# Interface mutations in a minibinder against an MXAN-0049 immunity domain protein

## Sequences and binding site

The target is an Immunity MXAN-0049 protein domain-containing protein from Cystobacterineae, and the sequence may cover just one domain of it: MADRYPMGVRLDMAKRHRGLVVPDVIPNTILQYMVTGRLKTLLEKEAGVEIEFLPFMLYNHKGRVAAQDCFIANVIGTQDCADMTRTRGEKSIVSPGQFEALFLLYLTPDKIPADAKLFRPSVMPRLLIIRDDLRATLERSEITGIRYIAMGEKCRVVG

The starting design is a minibinder of 89 residues: MVIFINQDIDYITAKKILKKLLKIAKKYVDKNDKKAQKIIKIIEKYIKELEKIDDDDIDENYNIGGKTMYYIRLLDKMYGGRLLLKLFQ

Structure prediction before any mutation:
């Protein structure tokens, strides 16, 4: 089934971005998970969760195509798994039960589905939580551009 | 289990896509939907703030851009995901 082309959305790299190498998890200021096609393929194979991929083209500061095979990754669904007695953050006034910023995240293991390798926590749905076996797969594949934060590790994650 | 986040925060400034999403929201959100219209006004306010922020001010772009997208996603969920899909038409 052929769709109209072009289908993608144009995104522009910041002018101060100095490198030409595009990491597999692409940094951005709108708190979206933006990924290369390489990471998309790996997640489709290994993550075991429904992910909507919205294609875009990335342009460098000189207006030239920096990457053609890029996607916004939207993991479908959330898991209500945070340990609210130990989790610390700035609570959302607009969305009760959510945080606008996290400083410490703890999970309640019994509330995590046994097959969940990658999911959004309901307390901050823009984030992704990854199970250690999937993380190991990503590391073996040398996926770039990821920072991992342990449960109970001090952080400042906005969103 | 670990939190999975991007390593840096400053490579894509998506002001144009946020403005396009606001236009889509204004076109397709029910004008009588008081909750959604309130959210649209919040989005408008943040986009006006983003327009004043230098692209090189990474922390402010991250903070305001993230809040803008948070409200867009909240609005999109209220409309069954239809607003984000319009971006790709």
């Amino acid at each position: 089934m052929a769709d109209r082309y072009p289908m993608g959305v144009r995104l522009d790299m910041a002018k101060r971005h100095r490198g030409l190498v595009v990491p597999d998890v692409i940094p951005n200021t709108i708190l979206q998970y933006m990924v290369t096609g390489r990471l998309k393929t790996l997640l489709e194979k290994e993550a075991g969760v429904e992910i909507e991929f919205l294609p875009f083209m990335l342009y460098n500061h000189k207006g030239r195509v920096a990457a053609q095979d890029c996607f916004i990754a939207n993991v479908i669904g959330t898991q209500d798994c945070a340990d609210m007695t130990r989790t610390r953050g700035e609570k959302s006034i607009v969305s009760p039960g959510q945080f606008e910023a996290l400083f410490l995240l703890y999970l309640t293991p019994d509330k995590i589905p046994a097959d969940a390798k990658l999911f959004r926590p309901s307390v901050m749905p823009r984030l992704l939580i990854i199970r250690d076996d999937l993380r190991a797969t990503l590391e073996r594949s040398e996926i770039t551009g990821i920072r991992y934060i342990a449960m109970g590790e001090k952080c400042r994650v906005v969103g | 289990m670990v939190i999975f986040i991007n390593q840096d925060i400053d490579y894509i400034t998506a002001k144009k896509i946020l403005k396009k999403l606001l236009k889509i929201a204004k076109k397709y959100v029910d004008k009588n939907d008081k909750k959604a219209q309130k959210i649209i006004k919040i989005i408008e306010k943040y986009i006006k703030e983003l327009e004043k922020i230098d692209d090189d001010d990474i922390d402010e772009n991250y903070n305001i851009g993230g809040k803008t997208m948070y409200y867009i996603r909240l609005l999109d969920k209220m409309y069954g995901g239809r607003l984000l899909l319009k971006l790709f038409q």

The site on the target combines strands, including Leu128–Ile130 and Ile146–Ile149, with several loops. It offers nonpolar side chains such as Ile30, Leu31 and Val158, basic ones at Lys15, Arg16 and Arg156, and a stretch of mixed character from Glu90 to Glu100.

All structures here are computed, and the effects on binding drawn from them are estimates that no experiment has tested. Each candidate is compared with the baseline, meaning the best design up to that point. The first baseline is the starting design, which cannot be placed on the target with confidence.

## The binder's strand and its first and third helices

The first candidate, Tyr62Phe in the binder's third helix, is predicted to be deleterious. The mutation keeps the aromatic ring but removes the hydroxyl that allows the side chain to form hydrogen bonds. Neither version has a reliable position on the target, so the result cannot be traced to a particular contact.

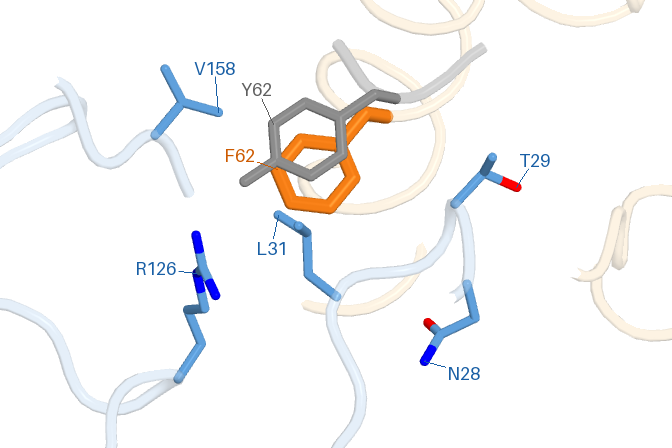
Binder mutation Tyr62Phe, with the old side chain in gray, the new one in orange, and target residues including Leu31, Arg126 and Val158 in blue. Throughout, dashed lines are the polar contacts of just the one model drawn; some don't hold up in repeat predictions, and the text doesn't count them.

Ile58Asp, also in the third helix, comes out behind in the prediction. A branched hydrocarbon gives way to a short, charged side chain that is generally a poor helix former. The binding mode remains undefined, and any cost to the helix is conjecture.

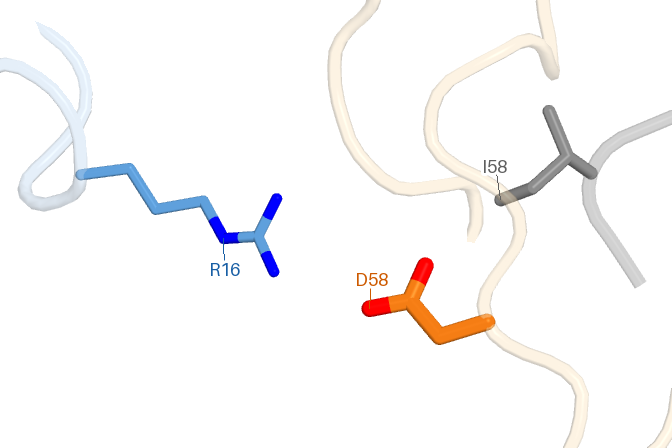
Ile58Asp with target Arg16, the old binder superimposed on the new pose.

In the binder's strand, Ile5Pro is expected to reduce affinity. Proline lacks an amide hydrogen and restricts the backbone, which may make the strand less able to pair with another. No dependable contacts are available to check this inference.

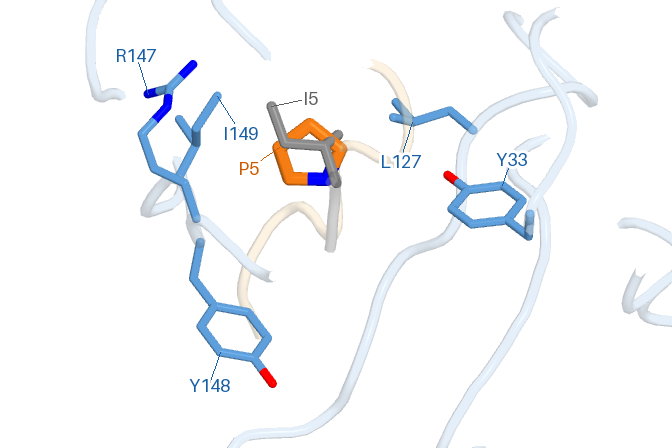
Ile5Pro with target Tyr33, Leu127 and Arg147–Ile149.

The prediction also places Ile12Met, in the first helix, behind the baseline. Methionine remains nonpolar but is longer and more flexible than isoleucine. The complex is too uncertain, both before and after the mutation, to explain the outcome.

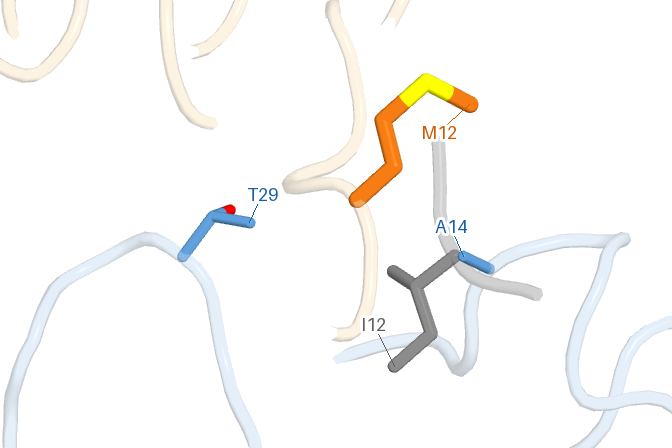
Ile12Met with target Ala14 and Thr29, the old binder superimposed on the new pose.

Met69Tyr, in the third helix, is predicted to be deleterious. It replaces a pliable side chain with a bulky ring that may be harder to accommodate, although the binder again has no settled position in which to judge this. The starting design remains the baseline.

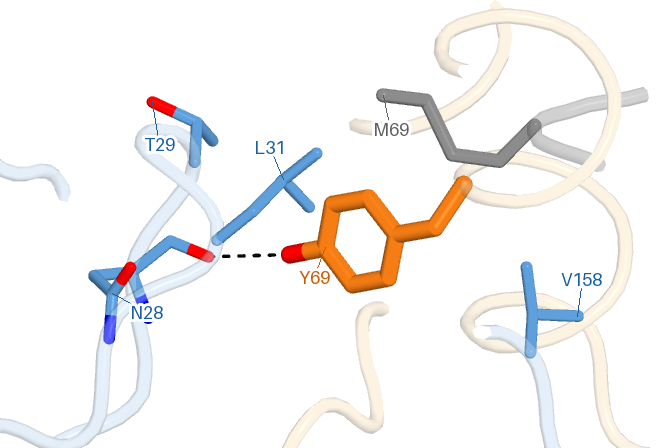
Met69Tyr with target Asn28, Thr29, Leu31 and Val158, the old binder superimposed on the new pose.

Further along the third helix, Leu74Glu is expected to enhance affinity greatly. Whereas the leucine version has no defined binding mode, this candidate is placed with confidence, and binder Glu74 rests against target Val94 while forming a hydrogen bond with target Ser95. Glutamate plausibly suits this loop because its methylene groups can meet the valine while its carboxylate accepts a hydrogen bond, which a leucine side chain cannot do. Leu74Glu is carried forward as the new baseline.

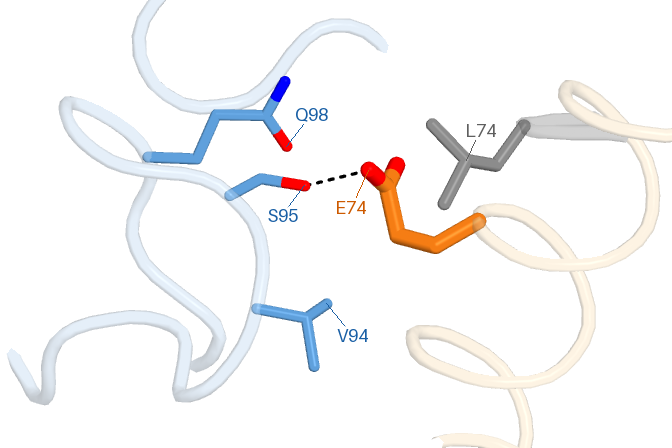
Leu74Glu with target Val94, Ser95 and Gln98.

## Around target Leu31, Glu100 and Arg16

Tyr11Arg, in the first helix, comes out far behind in the prediction. In the baseline, binder Tyr11 only grazes target Thr29 and Leu31, yet with arginine the complex is no longer reliably defined. Such light contact does not account for so large an effect. A positive charge may be unwelcome beside the target's leucine, or the ring may help support the binder's own fold.

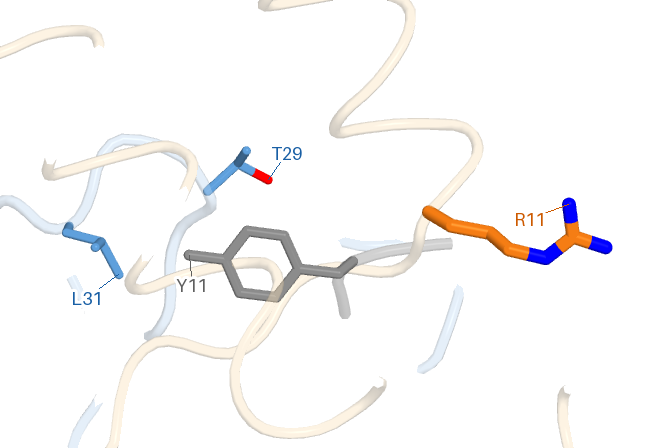
Tyr11Arg with target Thr29 and Leu31, the candidate superimposed on the baseline pose.

A large loss of affinity is predicted for Lys67Met in the third helix. Binder Lys67 forms salt bridges with target Glu90 and Glu100 and lies along the latter, despite the nearby positive charge of target Arg156. Methionine has a similar shape but no charge, and the candidate loses its well-defined placement. This suggests that pairing with the acidic residues helps locate the binder and outweighs any repulsion from the arginine.

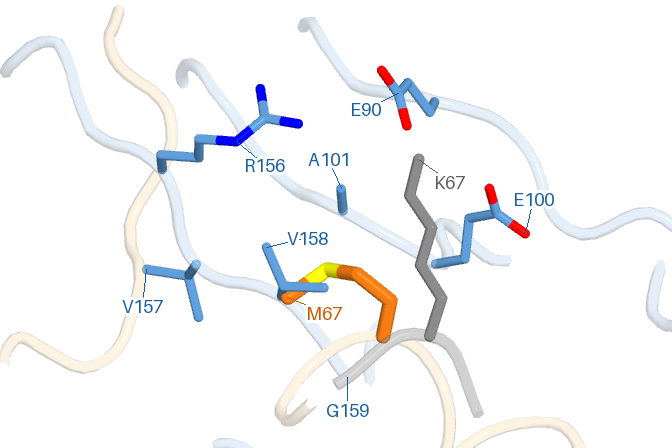
Lys67Met with target residues including Glu90, Glu100 and Arg156, the candidate superimposed on the baseline pose.

At the adjacent position, Gly66Phe is predicted to be neutral. The glycine makes only marginal contact with target Val158 and Gly159, whereas the phenyl ring settles against target Leu31 and Val158. Elsewhere, binder Ile9 loses contact with target Asn28 and Leu31, and binder Asn63 loses its hydrogen bond to target Arg156. The gains and losses may cancel, and the glycine is retained.

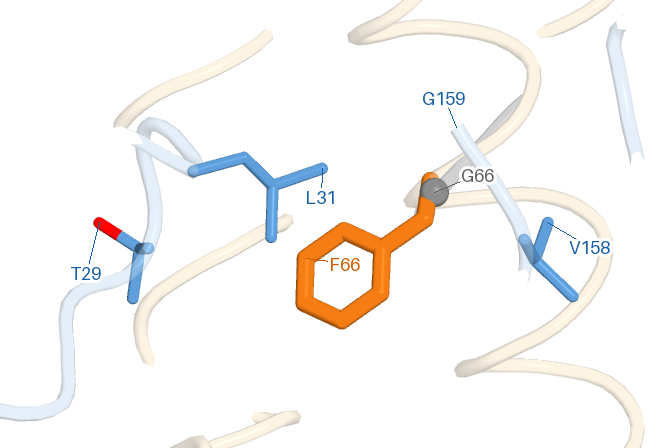
Gly66Phe with target Thr29, Leu31, Val158 and Gly159.

Thr13Tyr, in the first helix, comes out ahead in the prediction. The threonine scarcely reaches target Lys15, while the tyrosine lies against both Lys15 and Arg16. An aromatic ring offers a broad surface to long, positively charged side chains, which is a likely reason for the gain.

Other contacts shift as well and may contribute. Binder Ile12, Leu85 and Phe88 now meet target Arg16, Met1 and Ile72, respectively, while binder Ile5 and Ile9 lose their respective contacts with target Ile149 and Asn28. The baseline now carries both Leu74Glu and Thr13Tyr.

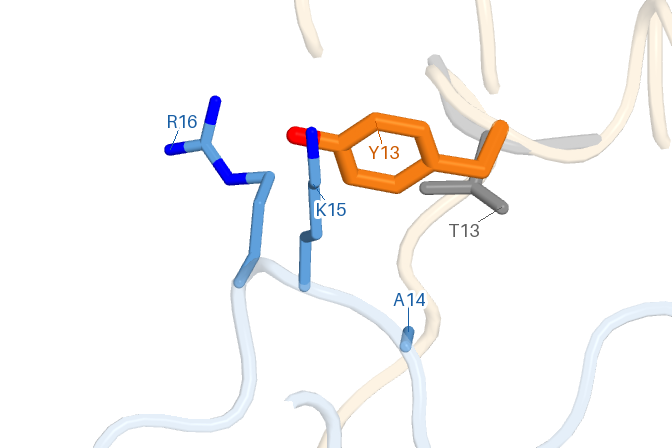
Thr13Tyr with target Ala14, Lys15 and Arg16.

## Along the target's Glu90–Glu100 segment

Asn63Glu, in the third helix, leaves predicted affinity essentially unchanged. The asparagine's hydrogen bond to target Arg156 becomes a salt bridge, and binder Lys67 no longer sits close to that arginine. However, the new carboxylate lies near target Glu90. Repulsion there may offset the attraction, and the mutation is not adopted.

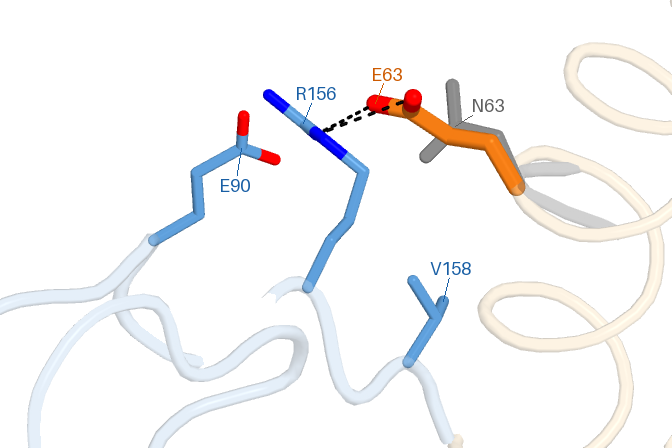
Asn63Glu with target Glu90, Arg156 and Val158.

In the same helix, Tyr70His comes out about level with the baseline in the prediction. Binder Tyr70 forms hydrogen bonds with target Ser92 and Gln98 and fits against target Ser92, Glu100 and Gly159. Histidine preserves all of this except the bond to Gln98, and adds a bond to the backbone of Gly159. Binder Ile3 also gains contact with target Leu127 and binder Tyr62 a hydrogen bond to target Arg126, while binder Leu85 parts from target Met1. The smaller polar ring appears to be an adequate substitute without a net advantage, so the tyrosine stays.

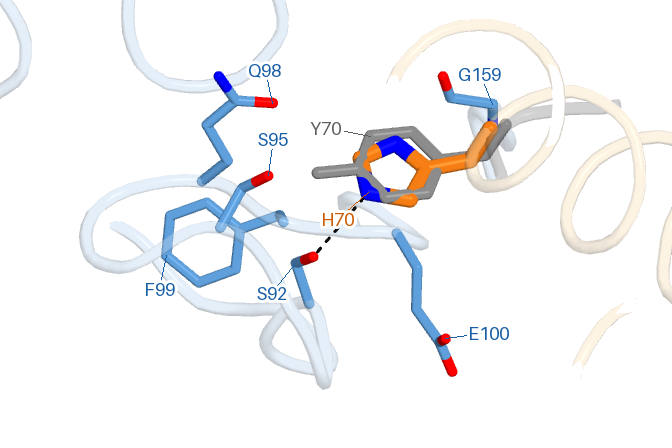
Tyr70His with target residues including Ser92, Gln98, Glu100 and Gly159.

## The binder's C-terminus, strand and third helix

Gln89Met, at the binder's C-terminus, is predicted to be neutral. Methionine turns a glancing contact with target Pro6 into closer nonpolar packing, but binder Ile5 loses contact with target Val157. Packing at a chain end, which is often mobile, may be worth little. The baseline is unchanged.

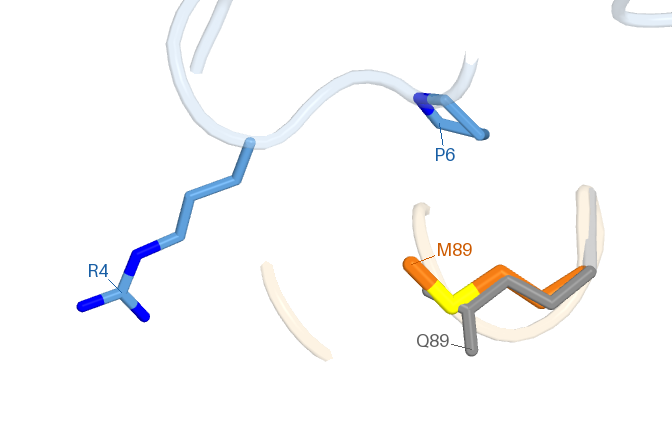
Gln89Met with target Arg4 and Pro6.

Little change in affinity is expected from Asn6Thr in the strand. Binder Asn6 lightly brushes target Val25–Asn28, Gln32, Tyr33, Gly145 and Arg147, whereas threonine, with its methyl group, makes firmer contact with Val25. Binder Ile5 exchanges target Val157 for Ile149, and binder Ile12 and Leu85 disengage from target Arg16 and Met1, respectively. Contacts seem to be redistributed without overall benefit, and the mutation is set aside.

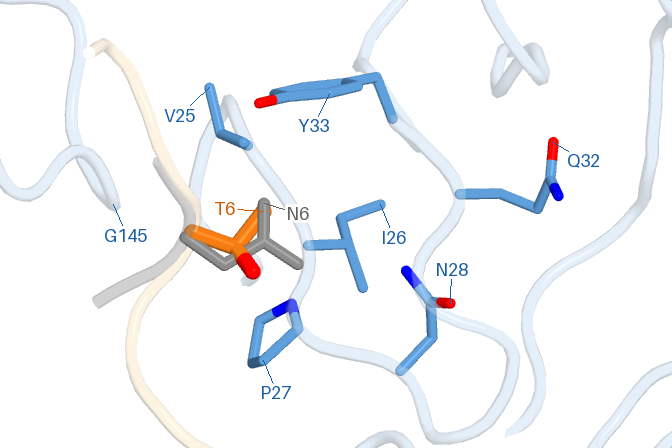
Asn6Thr with target residues including Val25–Asn28 and Tyr33.

Lys77Arg, in the third helix, is roughly even with the baseline in the prediction. The lysine only skims target Gln98 and Pro125, and the arginine finds no consistent partner. Binder Lys67 is no longer close to the like charge of target Arg156, with no evident benefit. The result fits a peripheral position where the charge is conserved, and binder Lys77 is kept.

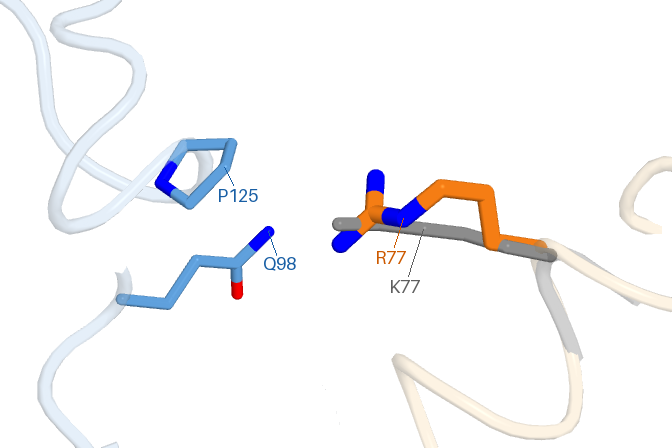
Lys77Arg with target Gln98 and Pro125.

Back in the strand, Asn6Ser is predicted to be neutral. Like the asparagine, serine touches the target only lightly, here at Val25–Pro27, Gly145 and Arg147. Binder Ile5 loses contact with target Val157, as does binder Ile12 with target Arg16. Together with the threonine result, this suggests that the position accepts various small polar side chains, and the asparagine remains.

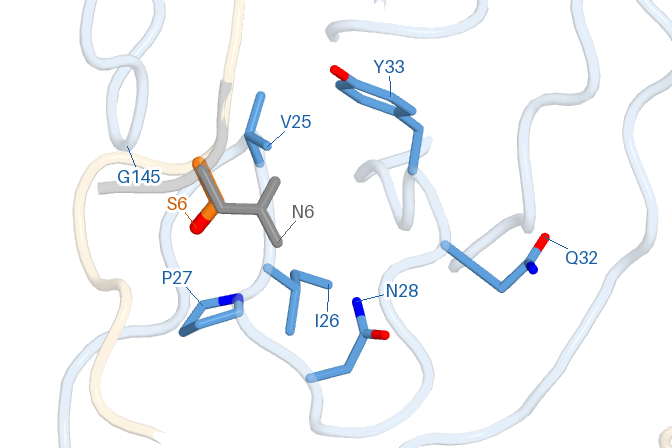
Asn6Ser with target residues including Val25–Asn28 and Gly145.

Tyr70Trp, in the third helix, is expected to reduce affinity sharply. The tyrosine sits against target Ser92, Glu100 and Gly159 and hydrogen bonds to Ser92 and Gln98, but with tryptophan no trustworthy arrangement of the complex emerges. Because histidine is tolerated here, loss of the hydroxyl alone is an unlikely explanation. More probably, the fused ring is too bulky for the space or presents its polar group in an unsuitable direction.

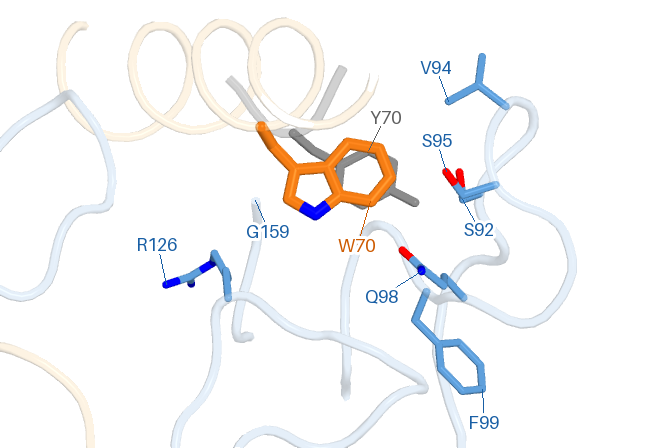
Tyr70Trp with target residues including Ser92, Gln98 and Gly159, the candidate superimposed on the baseline pose.

## The interface as a whole

The best design overall carries Thr13Tyr and Leu74Glu. It comes out far ahead of the starting design in the prediction, and its interface is modeled with confidence.

Its sequence is: MVIFINQDIDYIYAKKILKKLLKIAKKYVDKNDKKAQKIIKIIEKYIKELEKIDDDDIDENYNIGGKTMYYIRELDKMYGGRLLLKLFQ

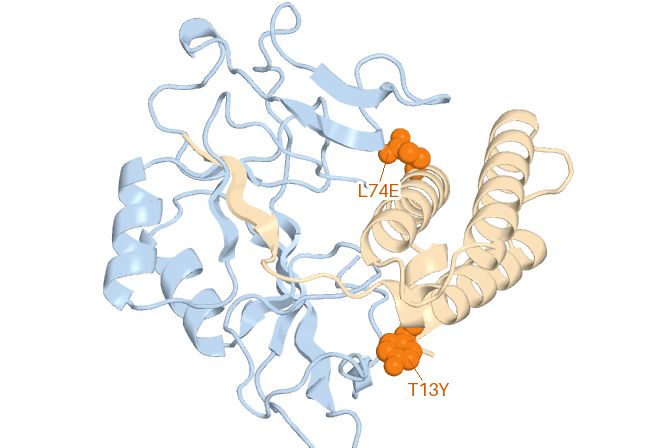
The whole final complex, with the target in pale blue, the binder in pale orange, and the side chains introduced by Thr13Tyr and Leu74Glu as orange spheres.

The modeled interface rests on both strand pairing and helical contacts. Binder Val2, Ile3, Phe4 and Ile5 form backbone hydrogen bonds with target Ile130, Ile149, Leu128 and Arg147, respectively, and the ring of binder Phe4 sits among target residues including Val25, Tyr33, Leu138 and Ile146. Binder Met69 covers target Ile30 and Leu31, binder Tyr71 engages target Ile93, Val94 and Glu100, and binder Phe88 meets target Tyr5, Val9, Leu11, Ile30 and Ile72. These contacts suggest keeping a regular strand and nonpolar or aromatic side chains at these positions, although most are not probed by mutation.

The predictions most clearly favor a polar helical face matched to the target's Glu90–Glu100 segment. On the binder, this means glutamate at position 74 to meet target Val94 and Ser95, a positive charge at 67 for target Glu90 and Glu100, and a modestly sized polar ring, tyrosine or histidine, at 70. In the first helix, they favor tyrosine at 13 against target Lys15 and Arg16, and retaining tyrosine at 11 beside target Leu31. Binder positions 6, 63, 66, 77 and 89 tolerate the mutations tried, but a new local contact, where one forms, brings no clear predicted gain.

The changes most strongly disfavored are arginine at binder position 11, uncharged methionine at 67 and tryptophan at 70. Proline at 5, methionine at 12, aspartate at 58, phenylalanine at 62 and tyrosine at 69 are also predicted to be deleterious, although these are assessed only in the starting design, where the binding mode is uncertain.